The starting design is an antibody Fv that sits mainly across the strands and loops of a pathogenicity island protein from Mammaliicoccus.

Target sequence: MECTKVHKQLRQIGMLTGIEDEMYMFAISHVSTIYLELKDGKWHCWRERYQVDKPTDIKLISSDSDFNTVKREMKKYIDYCNKYWNTK

Starting design: VH: EVQLVESGGGLVQPGGSLRLSCAASGFTFSSYNMTWVRQAPGKGLEWIGYINSDGSRIYYASWAKSRSTISRDTSKNTVYLQMGSLRAEDMAVYYCARGNIDGWGALDAWGQGTTVTVSS VL: AIRMTQSPSSFSASTGDRVTITCQASESIQQFLSWYQQKPGKAPKLLIYYASKLQSGVPSRFSGSGSGTDFTLTISSLQPEDFATYYCAQSLGPSALPVVFGGGTKVEIK

Co-folded model of the target and the binder:
Amino acid sequence: MECTKVHKQLRQIGMLTGIEDEMYMFAISHVSTIYLELKDGKWHCWRERYQVDKPTDIKLISSDSDFNTVKREMKKYIDYCNKYWNTK
Amino acid sequence: EVQLVESGGGLVQPGGSLRLSCAASGFTFSSYNMTWVRQAPGKGLEWIGYINSDGSRIYYASWAKSRSTISRDTSKNTVYLQMGSLRAEDMAVYYCARGNIDGWGALDAWGQGTTVTVSS
Amino acid sequence: AIRMTQSPSSFSASTGDRVTITCQASESIQQFLSWYQQKPGKAPKLLIYYASKLQSGVPSRFSGSGSGTDFTLTISSLQPEDFATYYCAQSLGPSALPVVFGGGTKVEIK
């Protein structure tokens, strides 16, 4: 997938740009952020949740060389989080 | 009381290196992301780099990447900045700062800074 | 990388004036913008986070607004202790990557 095409797709779903075509972020809440990073030919998606007196809670969401696979799994997780917020 | 204390500044020669420390107290150091920021005389704030809470992710400003190393030591509640190949433009006050967990990562605590002077 | 443009670079104002400082990001950063105050010889101090939220201990005369690319810091009635330089910065959650500062706005009191 072309770098410019990746950037546009990620911006369209609301990701913030850290490093264009390499690192993107989506804030779930004031303490939780989803990261998407391209490293060594693979896309890695994980969530970090920060807690004042506890270690950072890291959840792996997806890791694959295929961008569309990782994007799909990331989108599913974002949609789940949005539903959780709306039912509370 | 949250405190951050930078040390290790002083006079260095061009081409030399610096090693700065930032000692943290008054909070659970291992839960917080830490940042280095510098300010040249009469100039604005310039981000250098960032290290996350467990040290697994370290990011640098593009100008700093090739000659800087940020690390942290949880047993000493300390974050470090090592920078080589120093030039006149590296003369600055160097601050460490803490990313606020409840404030969307804003830098809610700053040290008083340590001054690095680069001789001619 | 994202650029943050602050204006004006400096200005003079009187005690009691309403002061407005602006900050513009080169692409949308949503509400992930903070404001800092720095007095001569001192470290910066956080005033506003998440574009509009007041940091604990900061006087209510300070307020922030905006989202996307355009942000404003307002001081409703300038006090003598508000003489300082003000910086905006992008930040994002507990892991603000990258942190990019605006060029600063110096507020001088007549």

All structures and outcomes here come from computation rather than experiment. Binder residues carry H: (heavy chain) or L: (light chain), target residues have no prefix, and numbering is sequential along each chain.

The light chain covers a hydrophobic patch formed by Leu16, Met25 and Ala27, while L:Glu27 makes a salt bridge with Arg11. The heavy chain meets Met23, His30, Trp46 and the loop from Tyr50 to Thr56. This design is the first running best.

H:Tyr59 in CDR-H2 rests on Met23, and L:Leu97 in CDR-L3 on Met25. Relative to the running best, is the H:Tyr59Arg + L:Leu97Phe variant a tighter or a looser binder?

Prediction: Neither; computed affinity is about the same, so the starting design stays. The arginine keeps Met23 and adds a salt bridge with Glu37, but the phenylalanine only grazes Met25. Gain and loss may cancel.

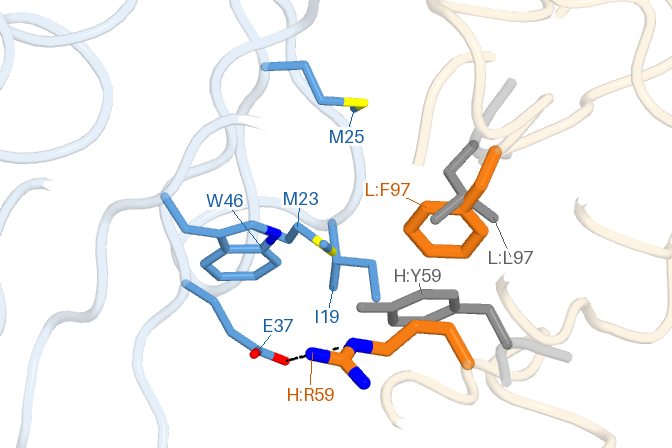
H:Tyr59Arg + L:Leu97Phe, with old side chains gray, new ones orange, and target residues, including Met23, Met25 and Glu37, blue. Each close-up shows one of several predicted models, with close polar atoms joined by dashes; the text goes by what most predictions agree on, which may be fewer bonds.

L:Ile29 in CDR-L1 brushes Leu16, while L:Leu92 in CDR-L3 lies against Leu16 and Met25. Would L:Ile29Val + L:Leu92Trp be a step backward?

Prediction: Yes, modelled binding worsens. The valine still brushes Leu16, and the tryptophan adds Phe26, Ala27 and Thr33, but L:Ser28 loses its backbone hydrogen bond to Arg11. The large ring may displace its neighbours.

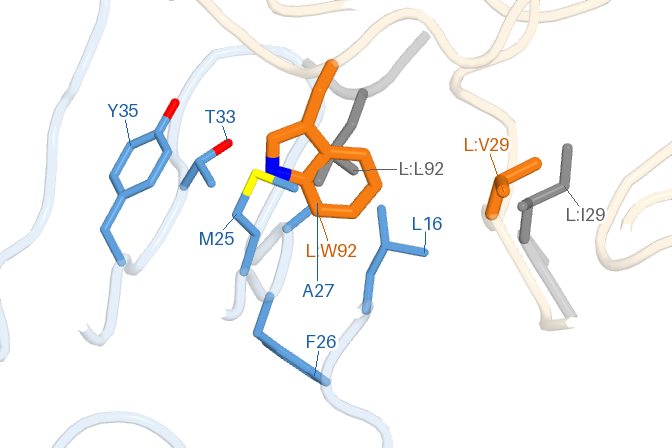
L:Ile29Val + L:Leu92Trp beside Leu16, Met25, Phe26 and Ala27.

L:Phe32 in CDR-L1 covers Leu16 and Ala27, and L:Leu97 meets Met25. Would L:Phe32Trp + L:Leu97Ile bind better or worse than the running best?

Prediction: Better, and both mutations carry forward. The tryptophan keeps both contacts and reaches His30, while the isoleucine only skims Met25 and Tyr35. The broader aromatic face plausibly helps, though the two effects cannot be separated.

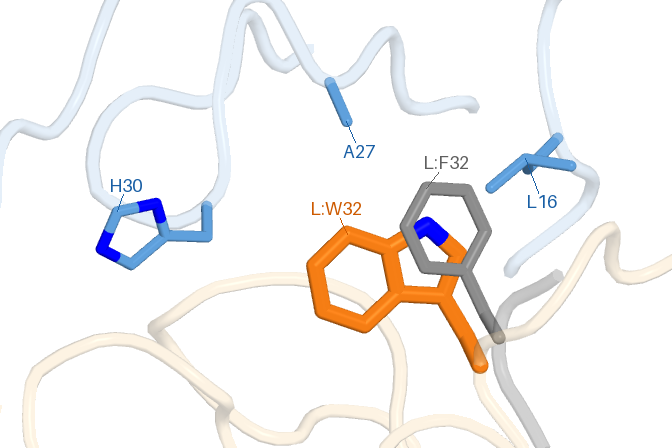
L:Phe32Trp with Leu16, Ala27 and His30.

In CDR-H2, H:Tyr50 grazes Glu48 and H:Arg57 lies on Trp46. Would H:Tyr50Val + H:Arg57Glu be a stronger or a weaker candidate?

Prediction: Much weaker, it seems. No reliable bound arrangement emerges, so the new contacts are unknown. A negative charge near Glu37 and Glu48 could be repelled, and removing the tyrosine ring could leave a cavity.

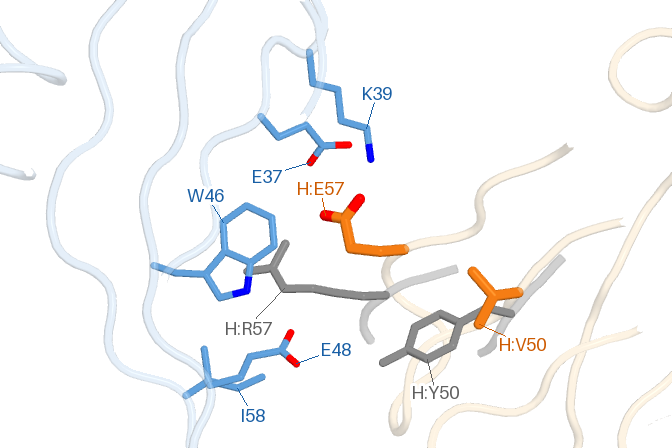
H:Tyr50Val + H:Arg57Glu with Glu37, Trp46 and Glu48.

H:Gly103 in CDR-H3 lightly touches His30, Val31 and Tyr50, and L:Ser95 in CDR-L3 hydrogen-bonds to Tyr35 and Glu48. Is H:Gly103Glu + L:Ser95Arg a help, a hindrance, or neither?

Prediction: A hindrance. The glutamate meets Tyr50, and the arginine pairs with Glu48 and bonds to Thr56, but the Tyr35 bond disappears. Fitting long, charged side chains here may cost more than their contacts repay.

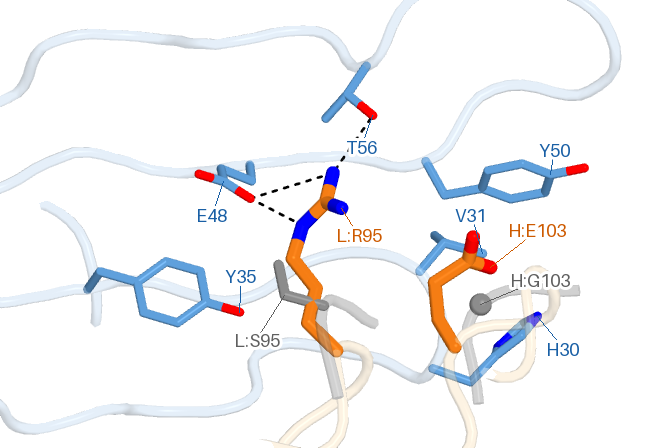
H:Gly103Glu + L:Ser95Arg among Tyr35, Glu48, Tyr50 and Thr56.

H:Trp104 in CDR-H3 leans on His30, while L:Trp32 spans Leu16, Ala27 and His30. Is H:Trp104Pro + L:Trp32Tyr a tighter or a looser binder than the running best?

Prediction: Far looser in the model. The proline still touches His30, and the tyrosine trades His30 for a hydrogen bond to Thr33. The binder shifts on the target, suggesting that one or both tryptophans help seat it.

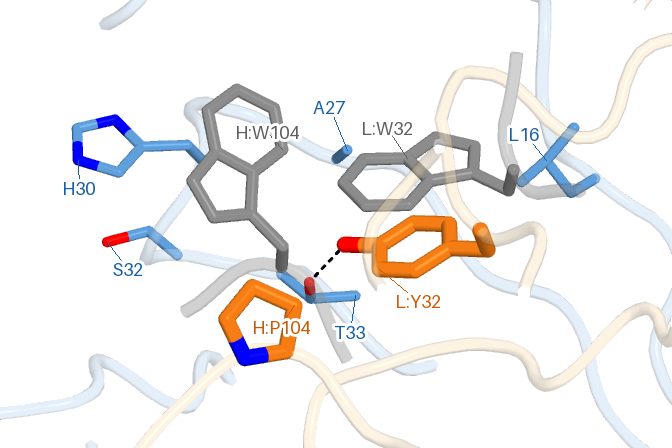
H:Trp104Pro + L:Trp32Tyr near Leu16, Ala27, His30 and Thr33.

H:Arg57 rests on Trp46, and L:Gly93 in CDR-L3 just reaches Thr33. Would H:Arg57His + L:Gly93Ala set this binder back?

Prediction: No, it is more like standing still, and neither mutation is kept. The histidine retains Trp46, while the alanine meets His30 and bonds to Thr33 through its backbone. The contacts do not explain why these additions bring no gain.

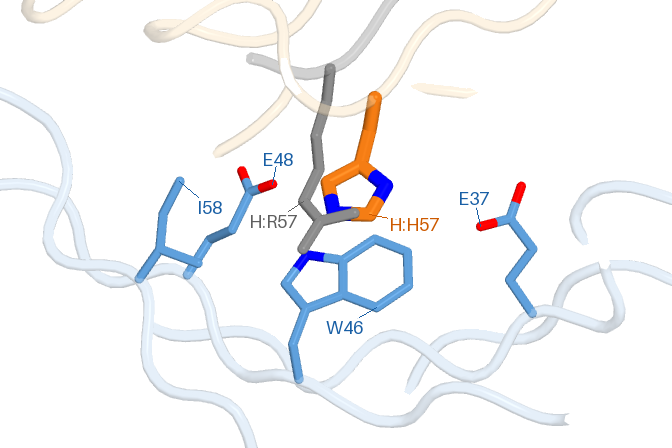
H:Arg57His beside Glu37, Trp46 and Glu48.

H:Ile101 in CDR-H3 now has no lasting target contact, and L:Pro98 in CDR-L3 sits on Gly18. Would H:Ile101Pro + L:Pro98Phe bind better or worse than the running best?

Prediction: Better, making this the running best. The phenylalanine spreads over Gly18, Ile19, Met23 and Met25, and the new proline brushes Gln51 and Val52. Burying more hydrophobic surface probably contributes, and a stiffer CDR-H3 may too.

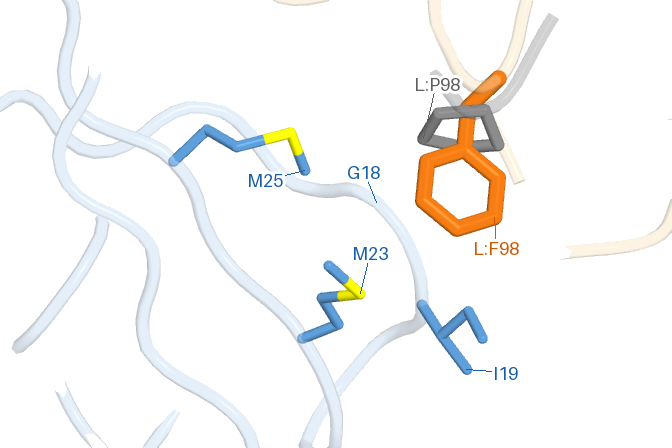
L:Pro98Phe with Gly18, Ile19, Met23 and Met25.

H:Ser31 in CDR-H1 touches Asp53 and Lys54 and bonds to the Lys54 backbone, while H:Ala106 in CDR-H3 has no stable target partner. Would H:Ser31Lys + H:Ala106Ser make a stronger or a weaker candidate?

Prediction: Weaker, it seems. The new serine finds no partner either. The lysine forms a salt bridge with Asp53, but the Lys54 bond goes, as do those from H:Thr28 to Asp53 and H:Ser53 to Thr56. The charge pair apparently cannot replace that network.

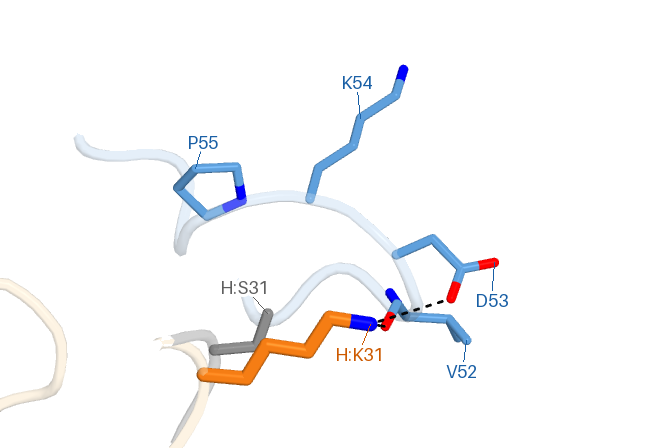
H:Ser31Lys beside Val52, Asp53 and Lys54.

H:Ser31 lies against Asp53 and Lys54, and L:Leu92 against Leu16 and Met25. What is your verdict on H:Ser31Thr + L:Leu92Ala: help, hindrance, or neither?

Prediction: A help, and both mutations join the running best. The threonine keeps both neighbours, without the backbone bond. The alanine touches only Met25, and L:Trp32 regains His30, a contact that has lapsed along the way. Less bulk may let that tryptophan settle, though the threonine could also contribute.

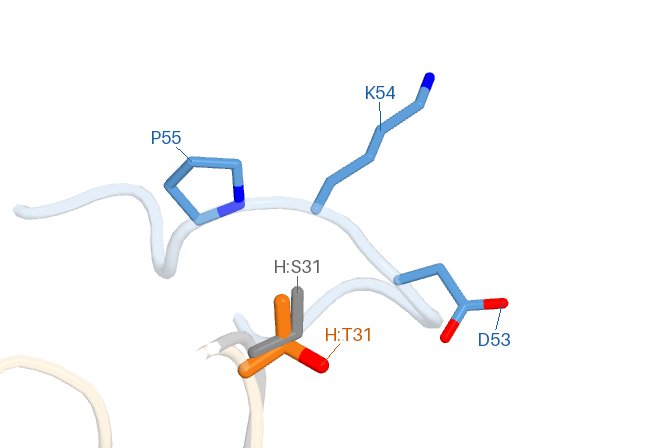
H:Ser31Thr with Asp53, Lys54 and Pro55.

H:Tyr59 touches Met23 and hydrogen-bonds to Glu37, while L:Gln30 in CDR-L1 touches Leu16 and bonds to the Gly14 backbone. Does H:Tyr59Met + L:Gln30Gly bind more tightly or more loosely than the running best?

Prediction: Much more loosely, as computed. The methionine keeps only Met23, the glycine makes no lasting contact, and L:Trp32 loses His30. The missing hydrogen bonds are a likely cause.

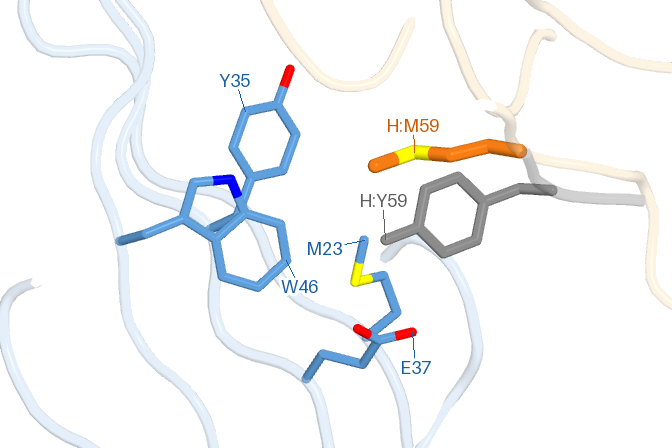
H:Tyr59Met near Met23 and Glu37.

H:Thr31 rests on Asp53 and Lys54, and H:Trp104 on His30. Would H:Thr31Asp + H:Trp104Leu be a step backward?

Prediction: Yes, expected binding worsens sharply. The aspartate scarcely reaches Asp53, and although the leucine keeps His30, L:Trp32 loses it. Charge repulsion and reduced aromatic packing may both matter.

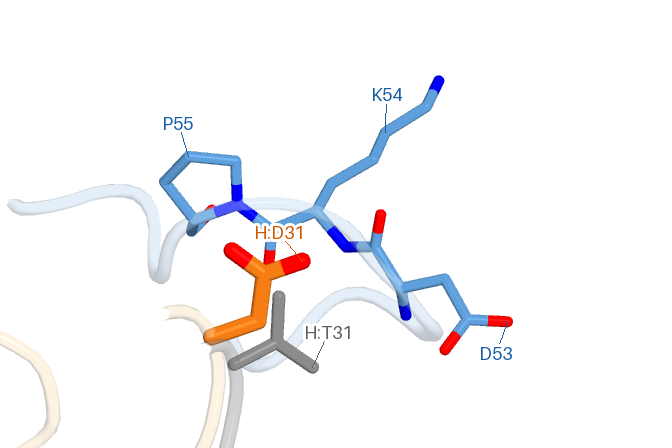
H:Thr31Asp beside Asp53, Lys54 and Pro55.

H:Tyr59 engages Met23 and Glu37, and L:Ala92 touches Met25. Would H:Tyr59Met + L:Ala92Ile bind better or worse than the running best?

Prediction: Far worse. The methionine again gives up Glu37. The isoleucine reaches Leu16, but L:Trp32 loses that residue and L:Ser95 loses its Tyr35 bond, which suggests crowding.

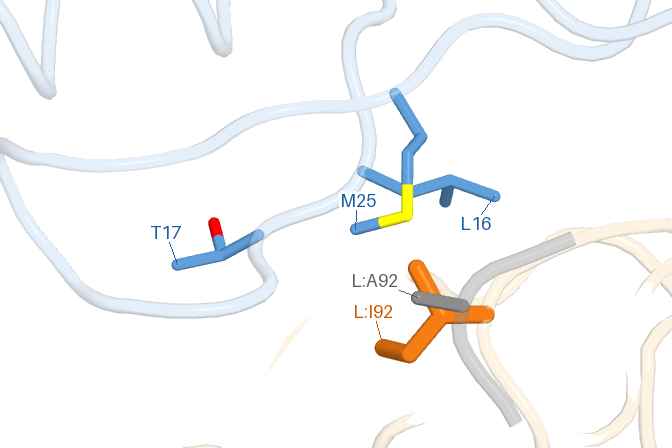
L:Ala92Ile with Leu16, Thr17 and Met25.

With H:Thr31 on Asp53 and Lys54 and L:Ala92 on Met25, would H:Thr31Asp + L:Ala92Ile be a stronger or a weaker candidate?

Prediction: Much weaker, it seems. The aspartate places its negative charge close to Asp53, which probably repels it. The isoleucine again adds Leu16, but its branched shape may fit poorly.

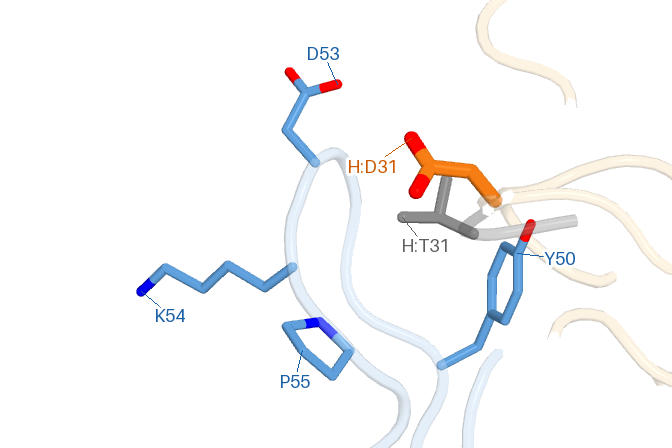
H:Thr31Asp near Tyr50, Asp53 and Lys54.

H:Trp104 meets His30, and L:Ala92 meets Met25. Would you call H:Trp104Leu + L:Ala92Ile a help, a hindrance, or neither?

Prediction: A major hindrance. The leucine retains His30 and the isoleucine adds Leu16, while L:Pro94 loses Ala27. These modest contact changes do not explain so large a decline.

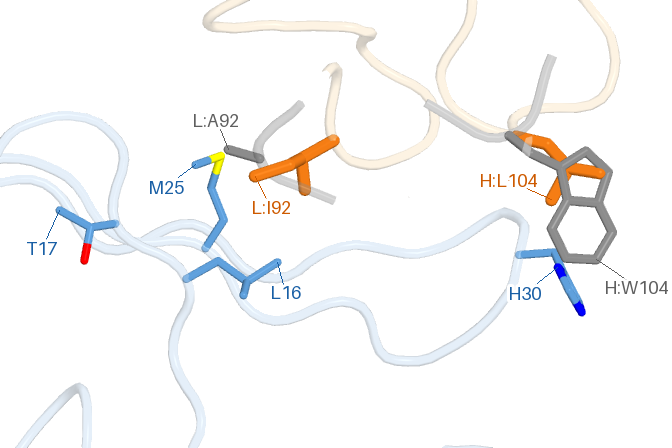
H:Trp104Leu + L:Ala92Ile among Leu16, Met25 and His30.

H:Thr31 contacts Asp53 and Lys54, and L:Ala92 contacts Met25. Relative to the running best, is H:Thr31Trp + L:Ala92Leu tighter or looser?

Prediction: Looser in the model. The tryptophan adds Pro55 and the leucine recovers Leu16, but H:Arg57 loses a salt bridge with Glu48 and L:Glu27 its bond to Thr17. Extra bulk may disturb polar contacts elsewhere.

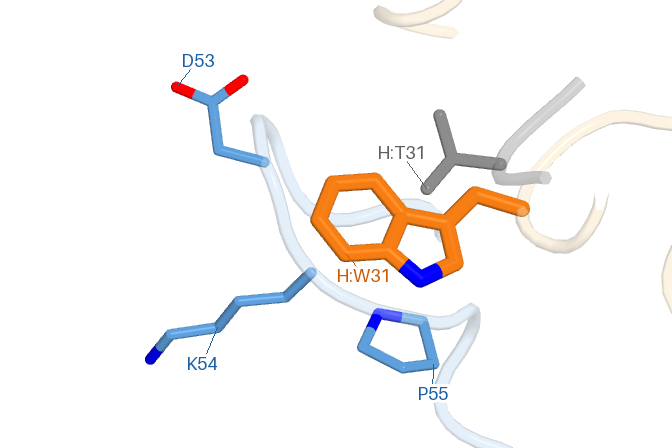
H:Thr31Trp with Asp53, Lys54 and Pro55.

The best design overall carries H:Ser31Thr + H:Ile101Pro + L:Phe32Trp + L:Leu92Ala + L:Leu97Ile + L:Pro98Phe. It is predicted to bind far better than the start, with moderate confidence in the modelled interface.

Final design: VH: EVQLVESGGGLVQPGGSLRLSCAASGFTFSTYNMTWVRQAPGKGLEWIGYINSDGSRIYYASWAKSRSTISRDTSKNTVYLQMGSLRAEDMAVYYCARGNPDGWGALDAWGQGTTVTVSS VL: AIRMTQSPSSFSASTGDRVTITCQASESIQQWLSWYQQKPGKAPKLLIYYASKLQSGVPSRFSGSGSGTDFTLTISSLQPEDFATYYCAQSAGPSAIFVVFGGGTKVEIK

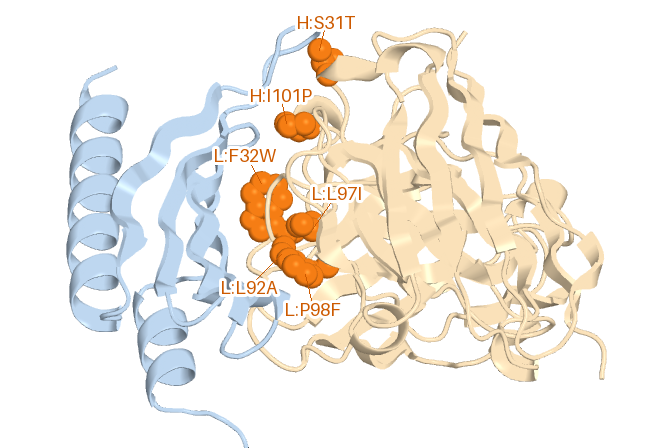
The final complex, with the target pale blue, the binder pale orange, and side chains that differ from the start as orange spheres.

Because the mutations come in pairs, each position's preference is an inference. The predictions favor aromatic side chains over the target's strands and His30: L:Trp32 on Leu16, Ala27 and His30, L:Phe98 on Gly18, Ile19, Met23 and Met25, and H:Trp104 on His30. They favor small residues elsewhere, with L:Ala92 at Met25 and a neutral H:Thr31 at Asp53, and they accommodate H:Pro101 beside Tyr50.

They also favor keeping the polar links: H:Tyr59 to Glu37, H:Arg57 to Glu48, H:Thr28 to Asp53, H:Ser53 to Thr56, L:Glu27 to Arg11, L:Gln30 to Gly14 and L:Ser95 to Tyr35. They disfavor charge or bulk at H:31, larger side chains at L:92, an acid at H:57 and smaller replacements for either tryptophan. An added contact seldom improves the prediction when it costs these established polar links.